# Fitting a nanobody to a Spirosoma PAS domain

A tryptophan sits on a loop of this PAS domain-containing protein from Spirosoma, between a glycine and a lysine. Its broad indole ring is a landmark of the site, which also takes in strands and helices.

The target sequence: MNPGKEYAAMIREQNKSAQILPLCMAWEFMPRPIQRTVHYESETLNKLARTNRWQLPSVLRQLMGQPEWALIVTDPWQIIQYVNEPFELMTGYNRDEVIGWKPSFLQGAQTDVAARQRMKLAIEQEKPNKEMVLNYHKDGSTYWCDITIFPVRNDRQQLVNFIALEQEMVL

The starting nanobody: EVQLQASGGGLVQAGGSLRLSCAASRSIEDILAVGWYRQAPGKQRELVASINSAGRANYPDSVKGRFAISRDNAENTVYLQMNSLKPEDTAVYYCNTLTTGFRQFWGQGTQVTVSS

In silico complex, binder last:
Amino acid sequence: MNPGKEYAAMIREQNKSAQILPLCMAWEFMPRPIQRTVHYESETLNKLARTNRWQLPSVLRQLMGQPEWALIVTDPWQIIQYVNEPFELMTGYNRDEVIGWKPSFLQGAQTDVAARQRMKLAIEQEKPNKEMVLNYHKDGSTYWCDITIFPVRNDRQQLVNFIALEQEMVL
Amino acid sequence: EVQLQASGGGLVQAGGSLRLSCAASRSIEDILAVGWYRQAPGKQRELVASINSAGRANYPDSVKGRFAISRDNAENTVYLQMNSLKPEDTAVYYCNTLTTGFRQFWGQGTQVTVSS
Repeated sequence: MNPGKEYAAMIREQNKSAQILPLCMAWEFMPRPIQRTVHYESETLNKLARTNRWQLPSVLRQLMGQPEWALIVTDPWQIIQYVNEPFELMTGYNRDEVIGWKPSFLQGAQTDVAARQRMKLAIEQEKPNKEMVLNYHKDGSTYWCDITIFPVRNDRQQLVNFIALEQEMVL
Repeated sequence: EVQLQASGGGLVQAGGSLRLSCAASRSIEDILAVGWYRQAPGKQRELVASINSAGRANYPDSVKGRFAISRDNAENTVYLQMNSLKPEDTAVYYCNTLTTGFRQFWGQGTQVTVSS
């Protein structure tokens, strides 16, 4: 197994223990970018939360603290405002190429139509939704994706964002 | 707060071209992305082009190769060049910005009508 995969696992374990520290082990060829990325993304999410005055359910807040989840923040019209590094690694798309797009771009011909319709309906109803869907990497290969979408309201109960937590599943 | 002024809509024959403009009231250096959206009567609003601060553009397949988005930072303006227009492109077109503060601002719509 290459050192990059072991490093990612260690970062996830550190975040579970609520302290983020750089990993300076046998994988020294990756010490700085990962340390900076984790810190930067935490600050960016905090700015998003303050700007939009998020009122997060406690379960969503706890899940968002775990770095292994691919995270997508959209506006109420499903336009992407932010994605994290796990999203980039999972999908093959860079953050700067997906801001301003809709997450449905990940779906394709083999994606179950009924699952797509259920997600669309839940978004229109502003309700949480969980689906297992077939998505496409940037290179065109497919993967099974566990997607949980949460509507996010501000302190005036107005819908301001949707947050999706995604994970590639090995079946 | 960003004020957006969209212009350039009108009536054009199928196969023709039109250029929309979206002028921003302040420097677009604080802007993460600018998008053009359209909404036909009875349909959902859809993205037709976006360009981010790095200059990378994205298009849905329905317009790729026919539409081109560009930005002029000195003029704080984003353009949508629409070529090979089809009657299906008839809609109200809106511009939108996403700022570095993660706020979105929408311009007033401009009507585009493509006659067959």

All structures here were predicted, and every verdict on binding was computed from them, with nothing measured. Residues are numbered sequentially along each chain, without an antibody numbering scheme. A script chose the changes, making each on the best design so far, the incumbent.

## Design 1: F102->L

F102, in the binder's CDR3, rested against target helix residues T44, K47 and L48. With leucine there, the design underperformed in silico. No reliable pose emerged, but the smaller side chain may have covered this surface less well than a flat ring.

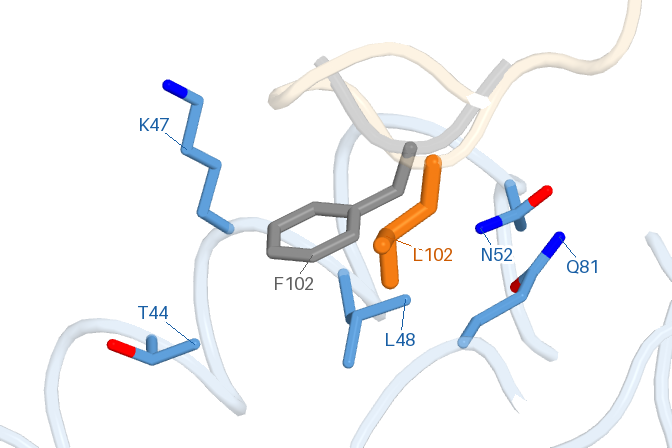
F102->L overlaid on the earlier pose near target T44, K47 and L48, with the old side chain gray, the new one orange and target residues blue. Throughout, dashed lines are the polar contacts of just the one model drawn; some don't hold up in repeat predictions, and the text doesn't count them.

## Design 2: N52->R + G101->F + F102->I

The binder's N52, in CDR2, hydrogen-bonded to the backbone of target D96. In CDR3, G101 bonded through its backbone to target T51, and F102 lay on the helix. Together the changes were expected to reduce affinity. The complex could not be modelled with confidence, and no single change could be blamed.

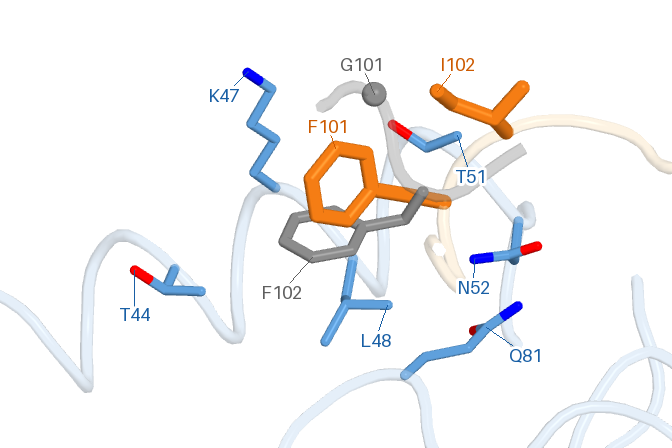
G101->F and F102->I overlaid on the earlier pose near target T44, K47, L48 and T51.

## Design 3: F102->Y + R103->H

Next to the binder's F102 and its helix contacts, R103 leaned on target T51. This pair outperformed the starting design in silico and became the incumbent. Y102 and H103 kept the same partners, so the contacts did not explain the gain, though tyrosine did preserve the aromatic ring.

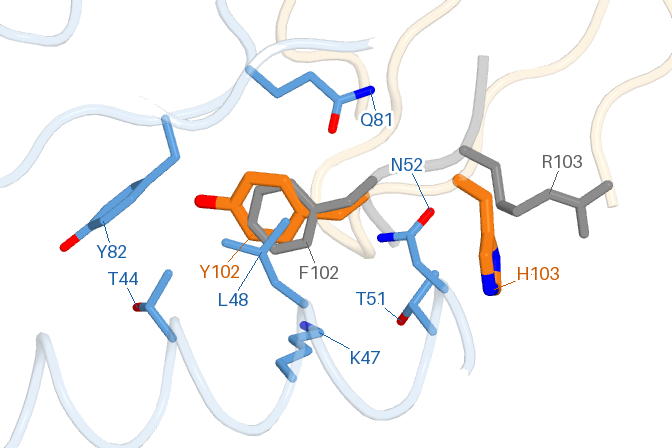
F102->Y and R103->H beside target T44, K47, L48 and T51.

## Design 4: A54->V + A57->S + Y102->F

In the binder's CDR2, A54 touched target D96 and A57 grazed target W101, while Y102 lay against T44, K47 and L48. Predicted affinity was about the same, and the incumbent stayed. V54 additionally reached target E97, and the other contacts held. In this pose, the tyrosine hydroxyl seemed dispensable, although the other changes could have masked an effect.

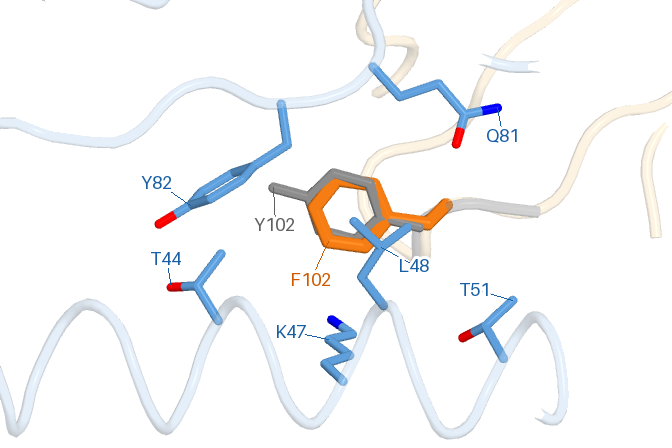
Y102->F against target T44, K47 and L48.

## Design 5: L98->I

The binder's L98, in CDR3, packed against Q81 on a target strand. Isoleucine was expected to enhance affinity and was carried forward.

I98 touched both Q81 and target I99. In CDR1, binder L32 gained contact with target D96 and I99, and A33 with I99. Meanwhile, binder N52 lost its bond to D96, and R56 lost its packing and salt bridge with target E97. Moving a branch closer to the backbone apparently let the nanobody resettle around the hydrophobic I99.

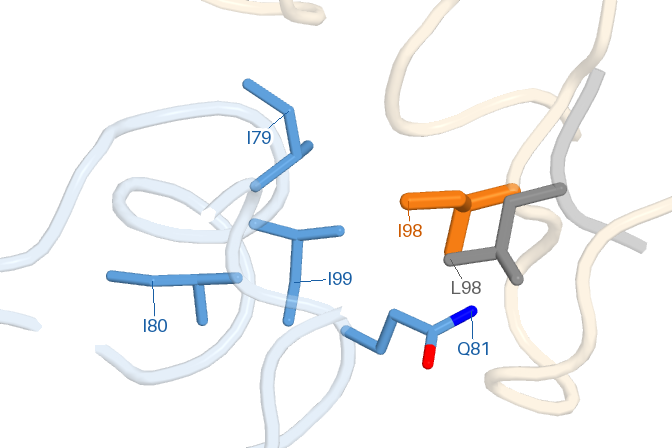
L98->I near target Q81 and I99.

## Design 6: R56->S + N58->S

In the binder's CDR2, R56 now lay on target W101, and N58 hydrogen-bonded to the backbone of target G100. The double serine design underperformed badly in silico and gave no trustworthy pose. Shortening both side chains may have loosened the hold on this loop.

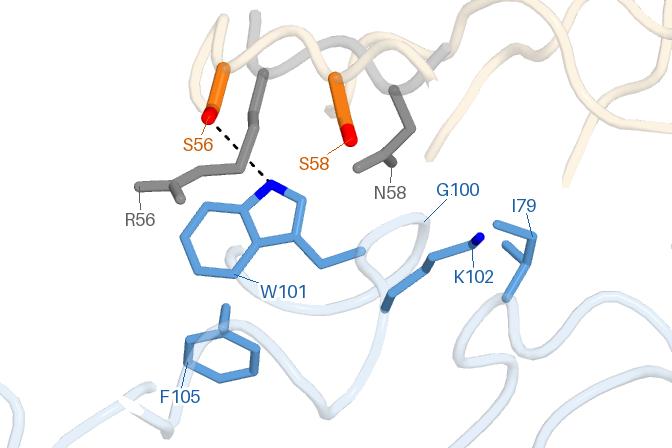
R56->S and N58->S near target G100, W101 and K102.

## Design 7: Y102->F

In the current incumbent, binder Y102 packed against target Y82, R95 and I99 and hydrogen-bonded to D96. Removing its hydroxyl was expected to reduce affinity sharply.

The model found no convincing pose. Design 4 had tolerated the same change, but the ring had different neighbors then. Here the bond to D96 probably helped anchor CDR3.

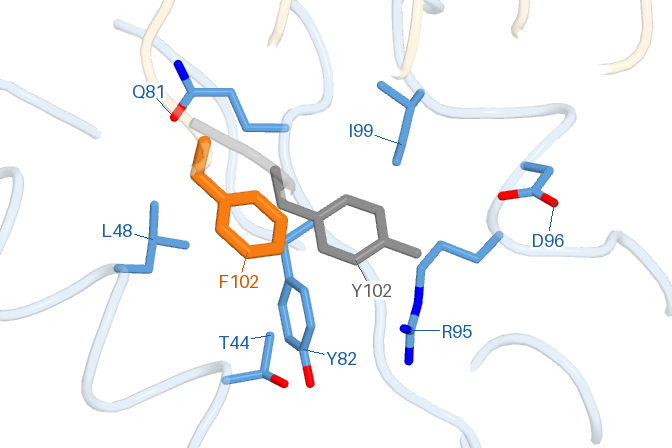
Y102->F near target Y82, R95, D96 and I99.

## Design 8: R56->S + A57->L + N58->S

Binder R56 touched target W101 and N58 bonded to target G100, while A57 had no consistent partner. This design underperformed the incumbent by a wide margin in silico.

Both serines touched W101, S56 bonded to the backbone of target E97, and L57 only brushed W101. Binder Y37 and A54 gained target I79 and E97, respectively, but L32 lost target D96 and framework L47 lost target W77. The new contacts apparently could not make up for those given up.

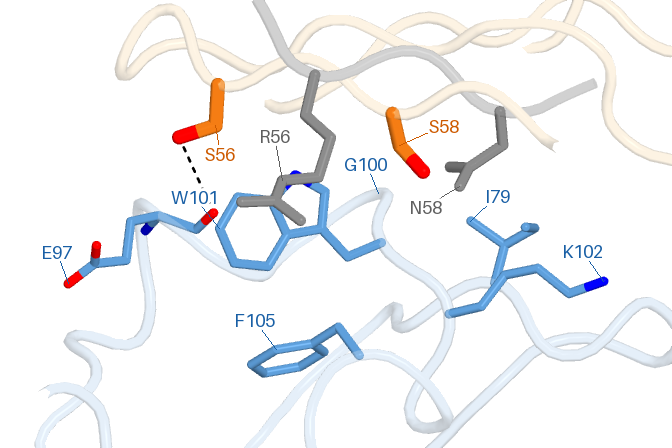
R56->S and N58->S near target E97, G100 and W101.

## Design 9: Y102->K

Binder Y102 sat among target Y82, R95 and I99, bonded to D96. A large drop in affinity was predicted for lysine, and no dependable pose appeared. Lysine could in principle pair with D96, but it lacks a ring for packing and might be repelled by R95.

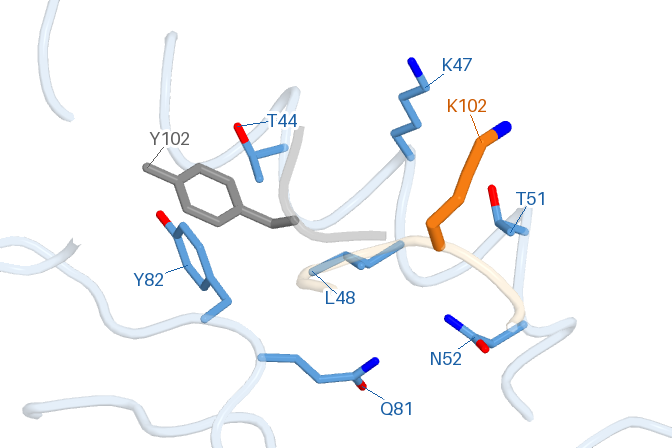
Y102->K overlaid on the earlier pose near target T44, L48, Q81 and Y82.

## Design 10: R56->S + T100->S

Binder R56 rested on target W101, whereas T100 in CDR3 made no lasting contact. In silico, the pair heavily underperformed.

S56 still touched W101 and S100 remained without a partner, so the contacts offered little explanation. Arginine can lay its long, charged side chain across an indole as serine cannot, but T100 might also have supported the shape of CDR3.

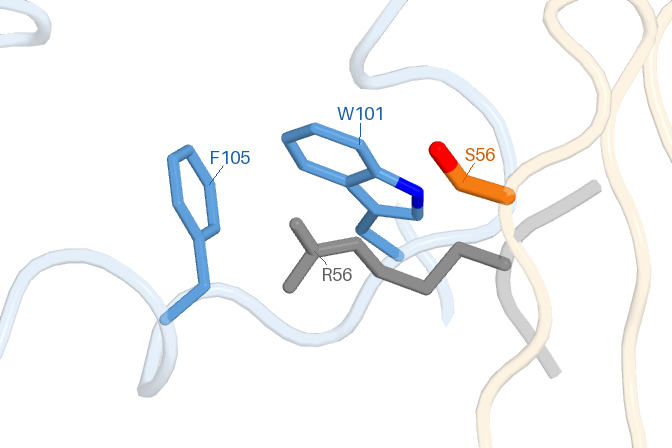
R56->S beside target W101.

## Design 11: Q104->L

The binder's Q104, in CDR3, packed against target Q81. Leucine performed on a par with the incumbent in silico and was not kept. It only skimmed Q81, suggesting that the glutamine's contact had contributed little.

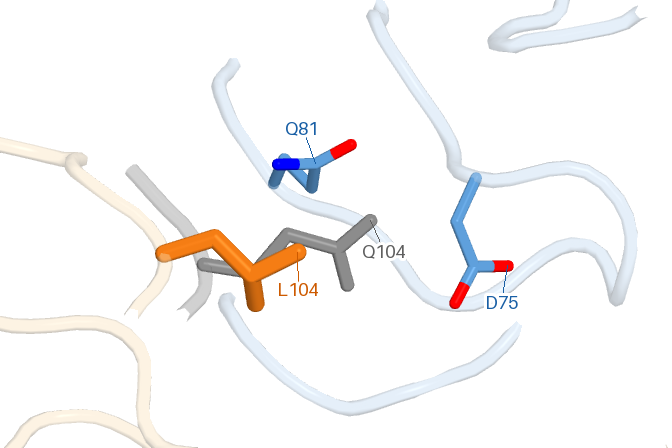
Q104->L near target D75 and Q81.

## Design 12: L32->Y

Binder L32, in CDR1, nestled against target D96 and I99. Tyrosine was expected to reduce affinity substantially.

Y32 kept both partners, but binder L47 lost target W77, and binder N52 and N58 lost their bonds to the backbones of target I99 and G100. The larger ring probably pushed the nanobody out of its close fit.

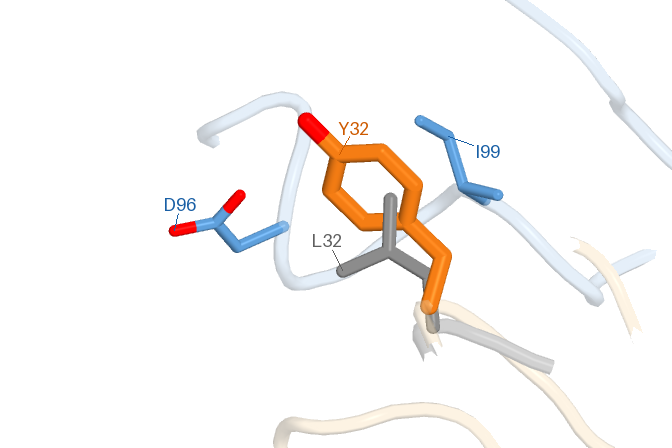
L32->Y against target D96 and I99.

## Design 13: S50->F

S50, in the binder's CDR2, lightly touched target I79 and G100. The phenylalanine design fell far behind in silico. F50 packed on G100, but binder N58 lost its bond to that residue and L47 lost target W77. The ring likely acted as a wedge where the chains needed to approach closely.

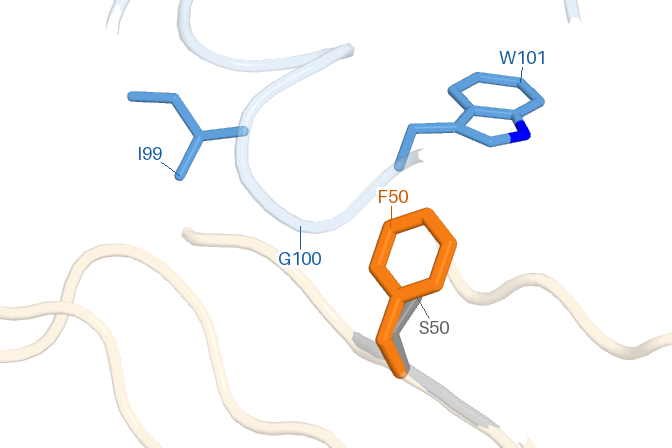
S50->F near target I99, G100 and W101, with the old binder overlaid on the new pose.

## Design 14: S50->L

The same binder serine, at the edge of target I79 and G100, became leucine. This was expected to reduce affinity greatly, and the pose was unresolved. With design 13, it suggested that the position had little room for a bulky hydrophobic group.

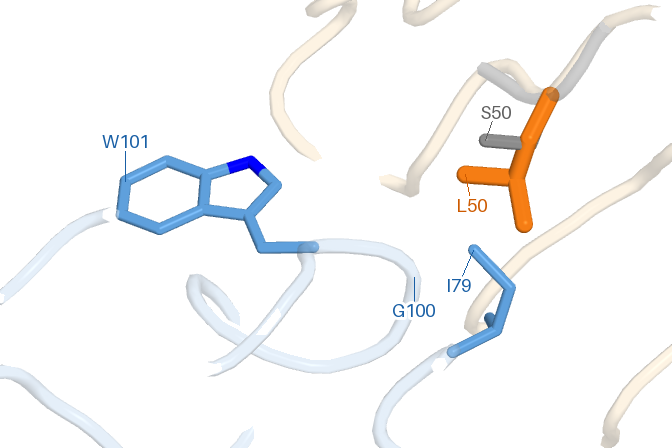
S50->L overlaid on the earlier pose near target I79, G100 and W101.

## Design 15: Q104->T

Binder Q104, lying against target Q81, became threonine. The design outperformed the incumbent in silico and replaced it.

T104 made only slight contact with Q81, while binder N58 gained target K102. Leucine had also touched Q81 lightly without helping, so that contact did not explain the gain. Threonine's compact, branched shape may have suited the end of CDR3.

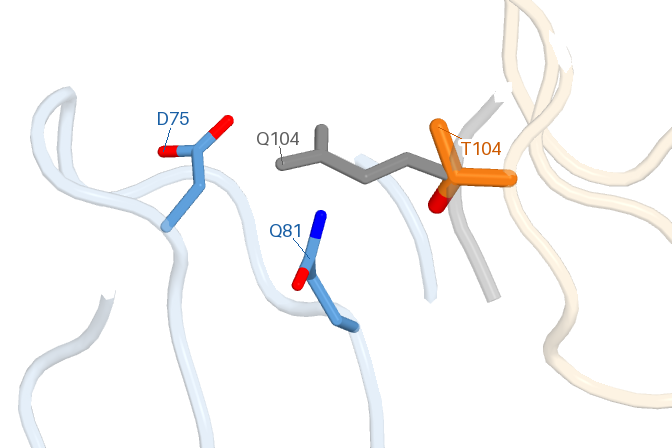
Q104->T near target D75 and Q81.

## Design 16: N58->S + G101->E + H103->E

Binder N58 bonded to the backbone of target G100 and touched K102. In CDR3, neither G101 nor H103 had a stable partner. The combination was expected to enhance affinity, and all three changes were carried forward.

E103 packed against target K47 and formed a salt bridge with it, E101 grazed the same lysine, and S58 brushed target W101 and K102. Charge pairing was a plausible reason, though no change was tested alone. Since N58->S was tolerated here, R56->S became the stronger suspect in designs 6 and 8.

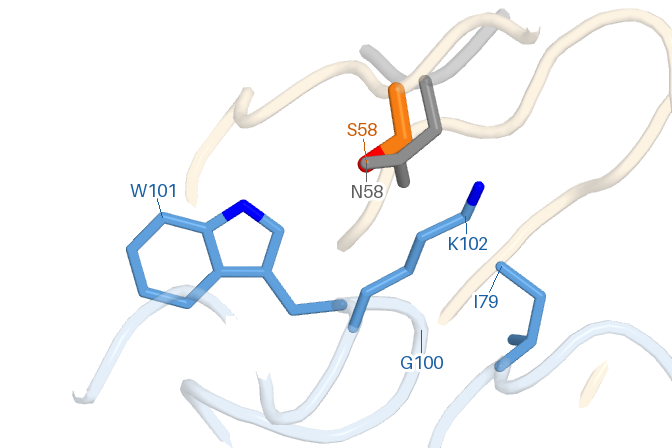
N58->S near target G100, W101 and K102.

## Design 17: R56->S + A57->L + T100->S

Binder R56 lay on target W101, while A57 and T100 had no persistent contacts. This design markedly underperformed in silico.

S56 touched target W101 and E97 and bonded to the E97 backbone, L57 bonded through its backbone to W101, and S100 grazed target K47. Binder Y102 gained target T44 and L48, and E103 gained T51. However, binder L32, L47 and I98 lost target D96, W77 and I99, respectively. The nanobody seemed to have slid toward the helix at the expense of its hydrophobic packing.

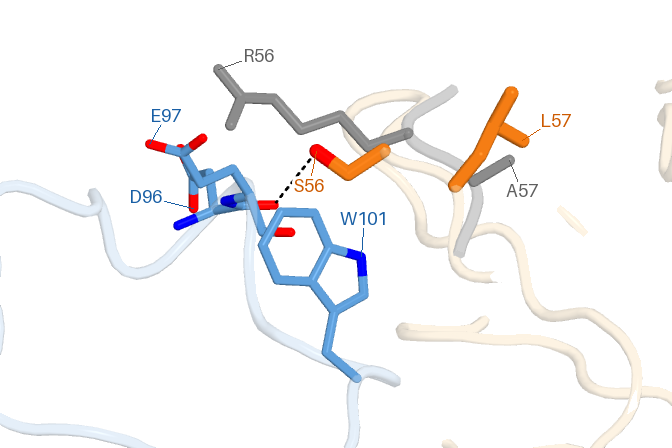
R56->S and A57->L near target D96, E97 and W101, with the old binder overlaid on the new pose.

## What this target wants

Design 16 was the best overall, far outperforming the start in silico with a confidently predicted interface. It carried N58->S + L98->I + G101->E + F102->Y + R103->E + Q104->T.

Its sequence: EVQLQASGGGLVQAGGSLRLSCAASRSIEDILAVGWYRQAPGKQRELVASINSAGRASYPDSVKGRFAISRDNAENTVYLQMNSLKPEDTAVYYCNTITTEYETFWGQGTQVTVSS

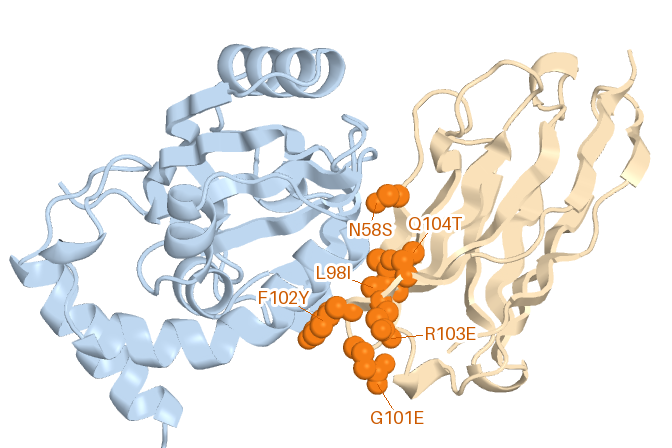
The final complex, with the target pale blue, the binder pale orange and side chains that differ from the start as orange spheres.

The predictions favored a snug enclosure of target I99 by binder L32, A33, I98 and Y102. Position 98 did better with isoleucine than leucine. Position 102 needed tyrosine in this pose, its ring against target Y82 and R95 and its hydroxyl available to D96.

Along the target's loop, the models favored small polar side chains, with binder S50 bonding to the backbone of G100 and N52 to those of E97 and I99. Binder R56 lay on target W101. Every design that replaced it with serine fared much worse, although that change never came alone.

At the edges, the predictions favored an acidic binder residue at 103 facing target K47, and threonine at 104, which hydrogen-bonded to Q81 in the final model. Framework Y37, R45 and L47 packed around target W77, with Y37 also bonding to D75 and L47 touching I79.

The computed results argued against extra bulk at binder positions 32 and 50, against removing the ring or hydroxyl at 102, and probably against shortening R56. Designs that added contacts still fell behind when they lost the packing on target W77.